# Mutating a helical minibinder against a Flavobacteriales cupin

The target was a cupin type-2 domain-containing protein from Flavobacteriales. Its binding site lay across a set of strands and their neighbouring loops.

Target sequence: MIKSMISICTALLLSVTIQAQEYFNLNVLKNAAPDHNVNVHSLCSDSYESSYIIWVQDSVKPHYHAEHTELVYVLEGKGRFFIGDTSYLIKPGDYLRIPQGKIHSFKNNTENEVKVISIQTPEFKGKDRIWVEKQE

Starting binder, 70 residues: QNESKELSEAVMQLQDILSDAFEQVKNDPEAYKQLGKFKDALEEADDLETILKIAEAVEKFVREYNAAAQ

The binder's first helix ran along target strand residues V38 to L43 and beside Y52. Its first and second helices both met the target loop spanning E123 to R129.

All structures and outcomes here came from computational prediction and scoring of the interface, not from measurement. Each variant was made by mutating the best binder so far, called the working design, and was compared with it.

## 1. K5->M

K5->M left the score about level and was not kept. In the first helix, lysine had rested against target S42 and hydrogen-bonded to the L43 backbone. Methionine lay along target S42, C44 and S45, but binder M12 and D16 lost polar links to target R129, possibly cancelling the added packing.

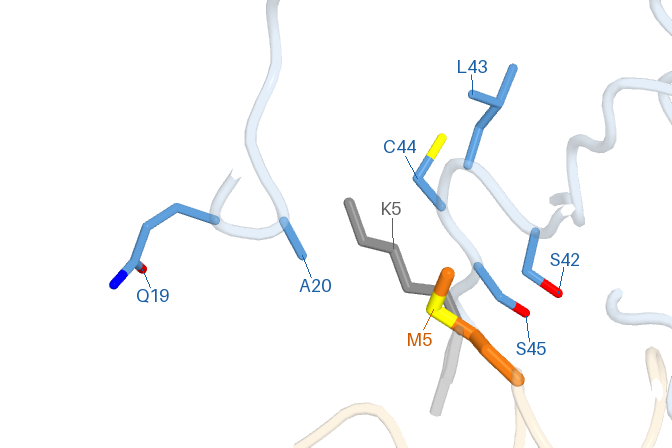
K5->M, with the old side chain in gray, the new in orange, and target residues including S42, L43, C44 and S45 in blue. Dashes in these pictures mark polar contacts in a single prediction; the description keeps to bonds found in a majority of the models.

## 2. Q70->F

Q70->F was predicted to bind worse. The binder's terminal glutamine had made no consistent contact with the target, and the variant could not be placed reliably, so the contacts offered no explanation.

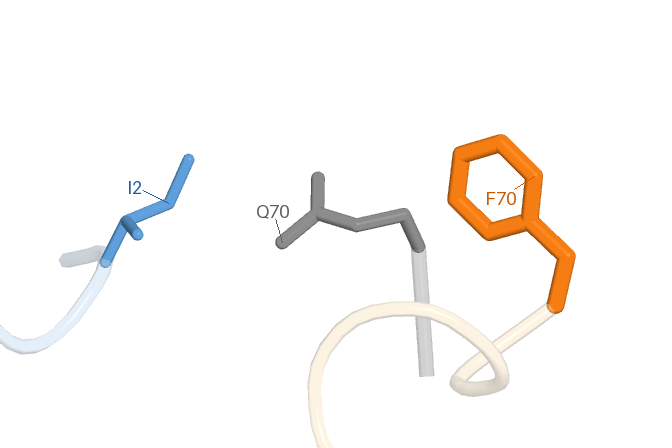
Q70->F near target I2, with the variant laid onto the earlier pose.

## 3. E9->N + A10->I

E9->N + A10->I was inferior by the score. Binder E9 had lain against target V40, H41 and S42, hydrogen-bonding to the S42 backbone, while A10 only grazed target L12. No dependable pose emerged. Asparagine may have been too short to reach the strand, but neither mutation could be blamed individually.

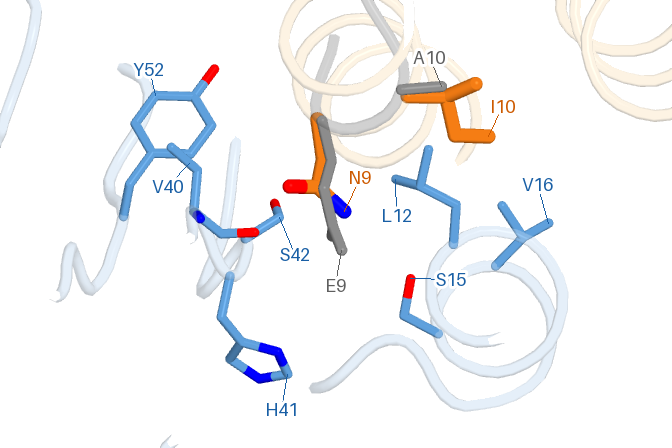
E9->N + A10->I with target L12, V40, H41 and S42.

## 4. A10->W

Predicted binding worsened with A10->W. This first-helix alanine had scarcely met target L12, and the tryptophan variant's placement was uncertain. The position may have had little room for a bulky side chain.

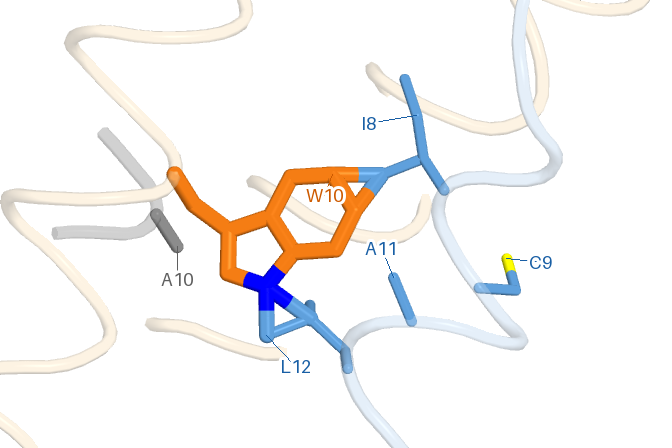
A10->W beside target I8, C9, A11 and L12.

## 5. Q15->I

Q15->I scored as inferior to the working design. From the first helix, glutamine had hydrogen-bonded to target R129 and the G126 backbone. Isoleucine's side chain can make neither bond, a plausible cost, although there was no reliable pose to inspect.

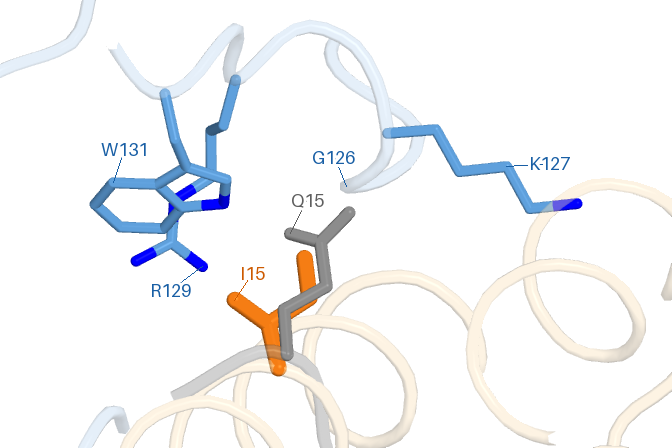
Q15->I overlaid on the earlier pose, with target G126, K127, R129 and W131.

## 6. Q1->R + A10->L

The pair Q1->R + A10->L was predicted to bind worse. Binder Q1 and A10 had only brushed target S45 and L12, respectively, and the new pose was uncertain. Every variant enlarging A10 had fared worse, suggesting a preference for a small residue, though only tryptophan was tested alone.

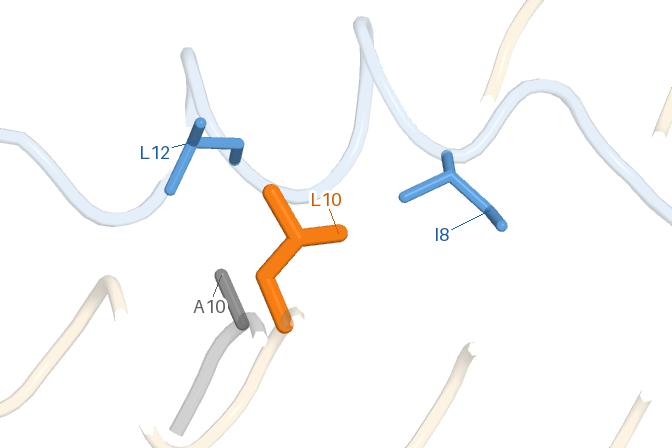
A10->L beside target I8 and L12.

## 7. Q15->Y

Q15->Y was superior by the score and became the working design. Tyrosine exchanged glutamine's hydrogen bonds for one to the target K127 backbone and packed against K127, R129 and W131. Its broad ring probably suited the tryptophan and the long basic side chains better than branched isoleucine had. The gain came despite losses elsewhere, including binder D16's salt bridge to target R129.

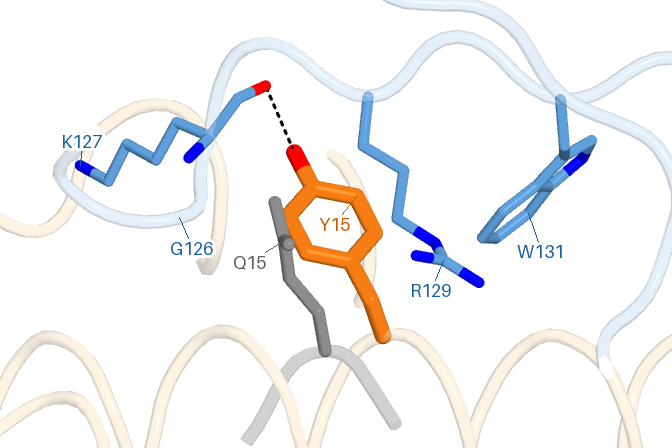
Q15->Y among target G126, K127, R129 and W131.

## 8. S19->Q

S19->Q made no appreciable difference to the score, so serine stayed. Glutamine retained this first-helix position's packing against target K61 and W131 and added hydrogen bonds to W131 and the P62 backbone. However, the pose shifted and binder S8 lost its bond to target Y52, perhaps offsetting those additions.

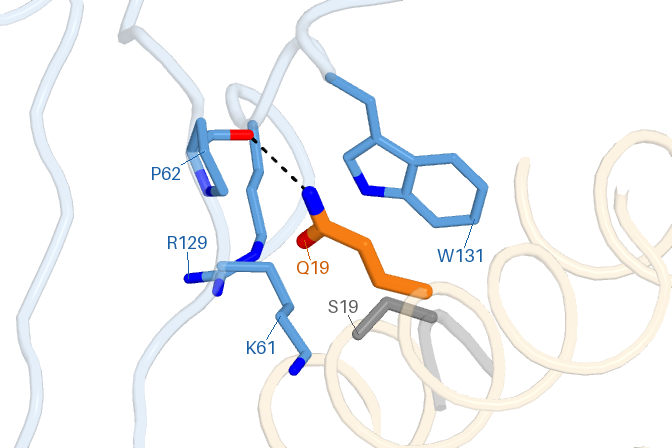
S19->Q with target K61, P62, R129 and W131.

## 9. E9->T

With E9->T, the design was predicted to bind worse. Glutamate had spanned target V40 to S42, bonding to both the backbone and side chain of S42. Threonine touched only V40, and the binder shifted. The shorter side chain apparently could not maintain that attachment to the strand.

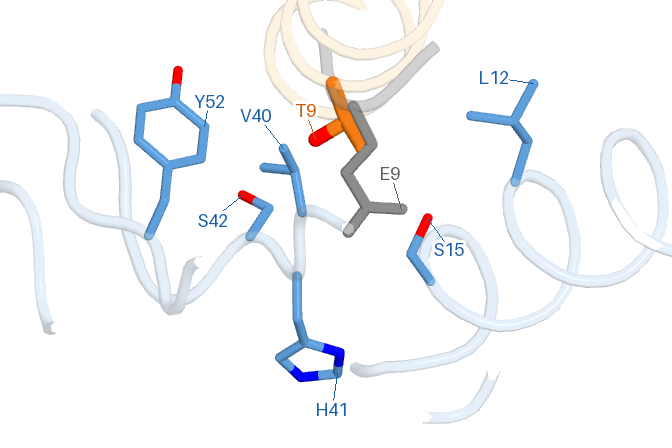
E9->T facing target V40, H41, S42 and Y52.

## 10. Y15->H

Y15->H proved inferior by the score. Histidine still lay against target R129 and W131 but lost tyrosine's packing and hydrogen bond at K127. A smaller ring seemed to cover too little of this loop.

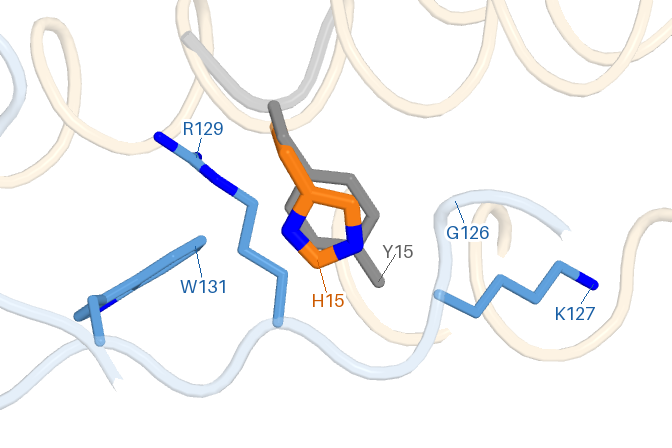
Y15->H against target G126, K127, R129 and W131.

## 11. K39->L

K39->L was predicted to bind far worse. Lysine had reached from the second helix to target W131, and the variant had no trustworthy pose. A long, positively charged side chain may have suited the indole ring better than a shorter, branched one.

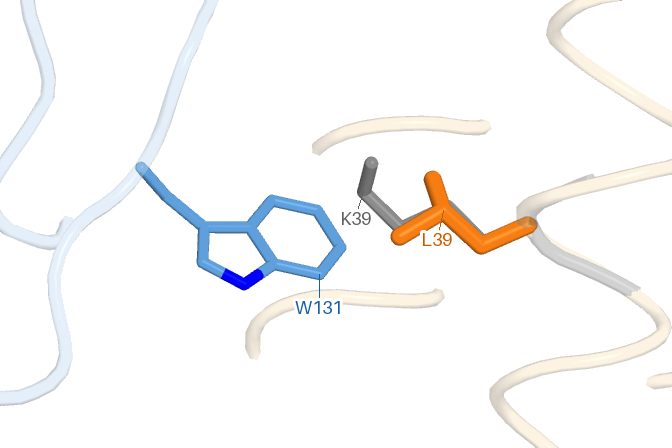
K39->L near target W131, with the variant superimposed on the earlier pose.

## 12. M12->Y

The score rated M12->Y inferior. Methionine had nestled against target V40, Y52 and F124. Tyrosine kept V40 and F124 but traded Y52 for I54 and R129, while binder K5, S8 and E9 each lost a hydrogen bond to target S42. The rigid ring may have disturbed the seating of the first helix.

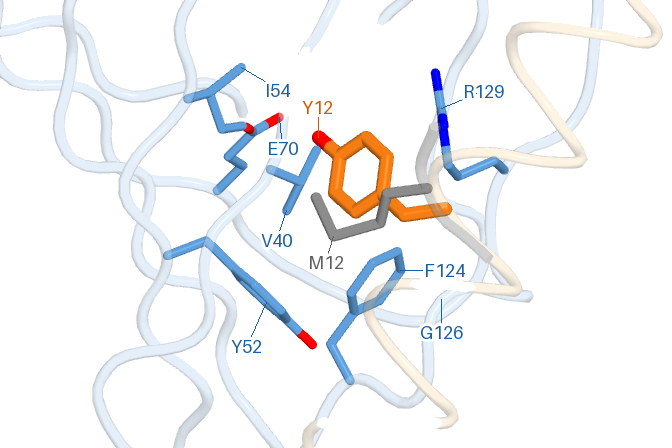
M12->Y amid target V40, Y52, I54, F124 and R129.

## 13. L18->F

L18->F was far inferior by the score. This first-helix leucine had leaned on target W131. Phenylalanine might have crowded that contact or the binder's own core, but the variant's placement was too uncertain to tell.

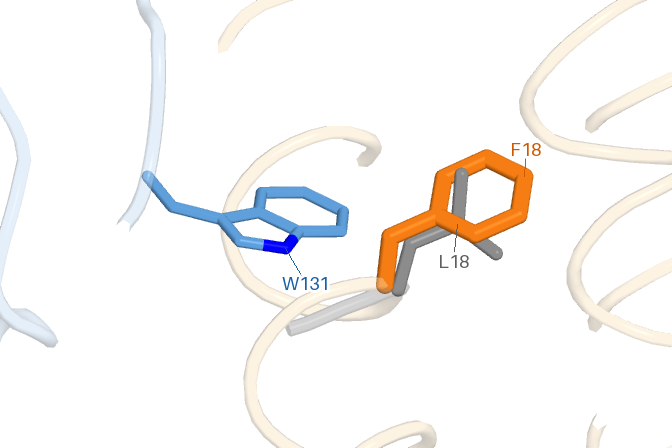
L18->F laid onto the earlier pose beside target W131.

## 14. D16->N

D16->N was predicted to bind better and was carried forward. Both residues packed against target V38, but the hydrogen-bond partner changed from target N37 to R129. Binder D20 took up N37, and binder Q13 regained a bond to the target V40 backbone, although some bonds to S42 disappeared. The neutral amide may have allowed a better arrangement of polar contacts along the first helix.

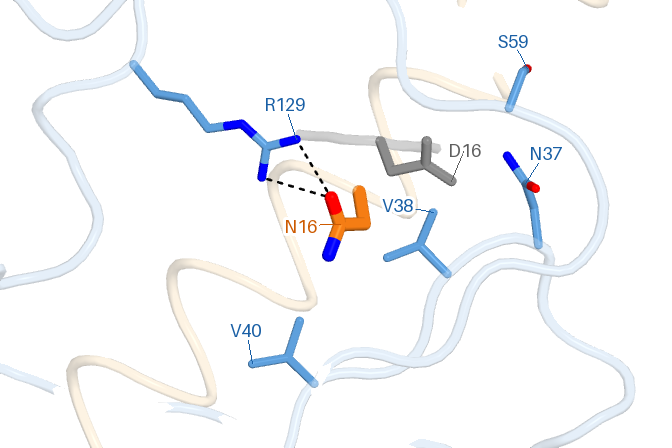
D16->N with target N37, V38, V40 and R129.

## 15. S8->G + Q13->N

S8->G + Q13->N was far superior by the score, and both mutations entered the working design. Glycine gave up serine's bond to target Y52 and only skimmed Y52, K125 and G126. Asparagine kept glutamine's packing and hydrogen bond at target V40 but dropped N39.

Elsewhere, binder E9 gained a bond to target S42, and binder I17 met target H36. Smaller side chains may have let the first helix settle more favorably, but their separate contributions were not tested.

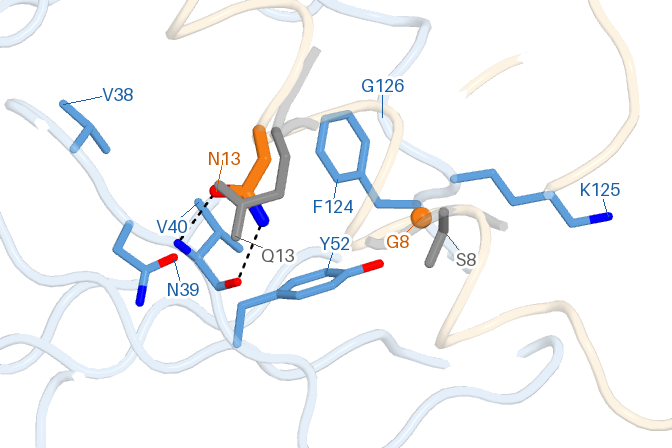
S8->G + Q13->N with target N39, V40, Y52, K125 and G126.

## 16. S19->G

Predicted binding was essentially unchanged by S19->G, which was not adopted. Serine had rested on target W131, whereas glycine hardly reached it or K61. Together with the glutamine result, this suggested that the side chain here mattered little.

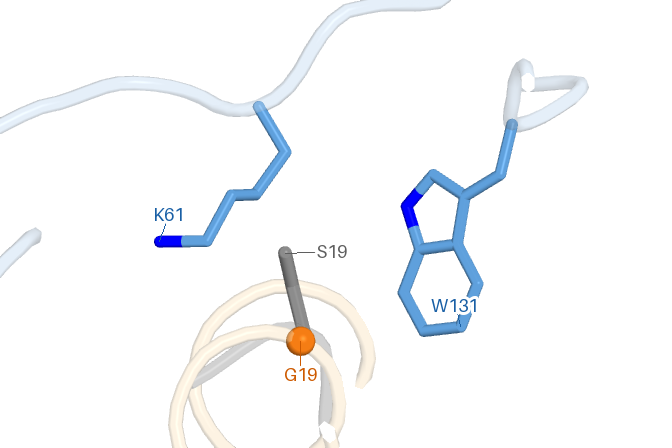
S19->G near target K61 and W131.

## 17. E9->H

E9->H made predicted binding far worse. Histidine packed against target V40 and bonded to its backbone, but lost glutamate's contacts with H41 and S42. Binder Y15 and I17 also parted from target R129 and H36, respectively. As with threonine, losing the S42 bonds was a likely cause.

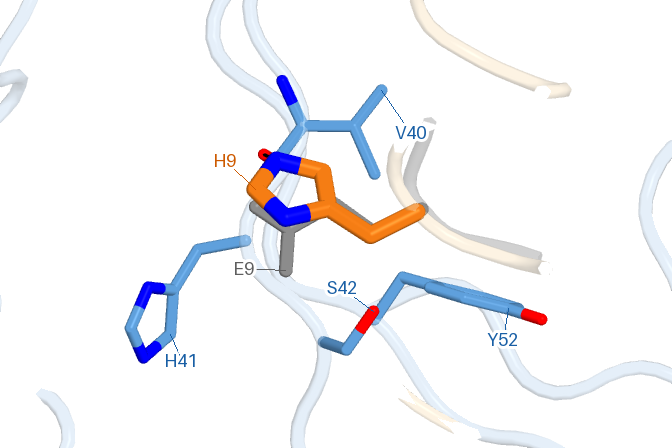
E9->H beside target V40, H41, S42 and Y52.

## 18. D20->I

By the score, D20->I was greatly inferior. Isoleucine still touched target N37 but could not replace aspartate's hydrogen bond to it. Binder Y15 and I17 again lost their packing with target R129 and H36, suggesting that the polar link helped hold this part of the first helix in place.

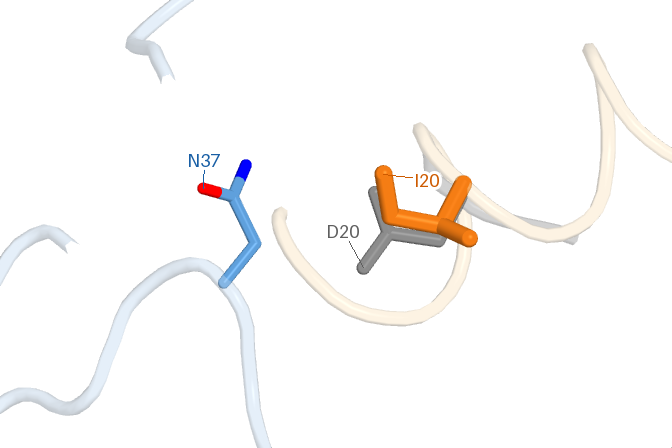
D20->I at target N37, with the old binder laid onto the new pose.

## 19. E43->A

E43->A was predicted to bind worse. Both residues bonded to target K127 through the backbone of the binder's second helix, so the contacts did not account for the decline.

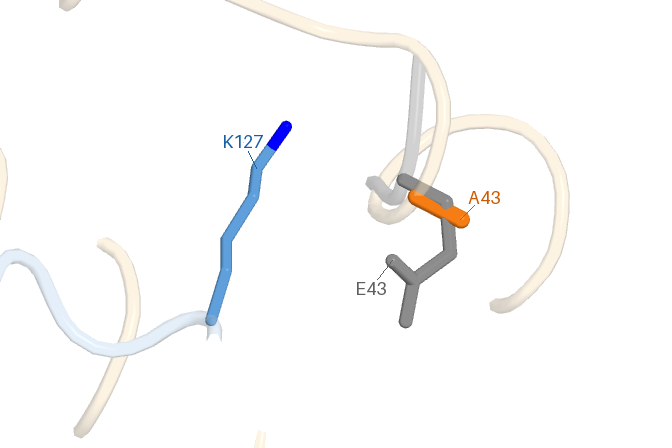
E43->A next to target K127.

## The final design and the target's preferences

The best design was variant 15, carrying S8->G + Q13->N + Q15->Y + D16->N. It was predicted to bind far better than the starting design, with a confidently modelled interface.

Final sequence: QNESKELGEAVMNLYNILSDAFEQVKNDPEAYKQLGKFKDALEEADDLETILKIAEAVEKFVREYNAAAQ

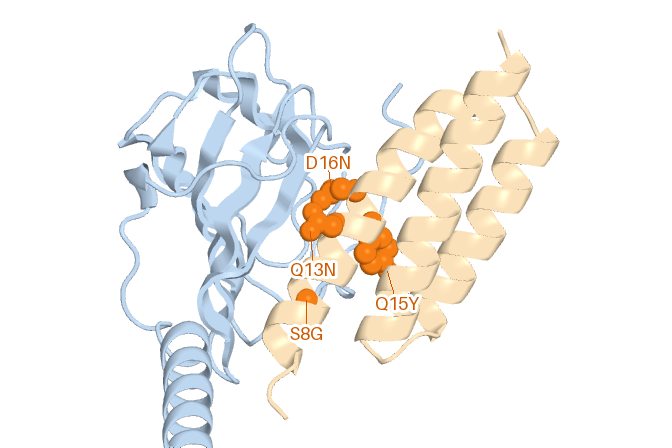
The final complex, with the target in pale blue, the binder in pale orange, and side chains differing from the start as orange spheres.

The predictions favored a helix attached to the target by polar side chains of suitable length. Binder E9 bonded to target S42, N13 to the target V40 backbone, N16 to target R129, and D20 to target N37. Flexible binder M12 covered the target's V40, Y52 and F124 patch. Binder G8 and N13 were favored as a pair.

Around target W131, the predictions preferred tyrosine at binder position 15, which also covered target G126, K127 and R129, supported by leucine at 18 and lysine at 39. Backbone groups of binder L42, E43 and A45 held target K127, while binder position 19 tolerated both glycine and glutamine.

The predictions argued against replacing binder E9, enlarging A10, putting aromatic rings at 12 or 18, or exchanging D20 or K39 for branched hydrophobic residues. They also favored leaving binder E43 and Q70 alone, for reasons the contacts did not reveal.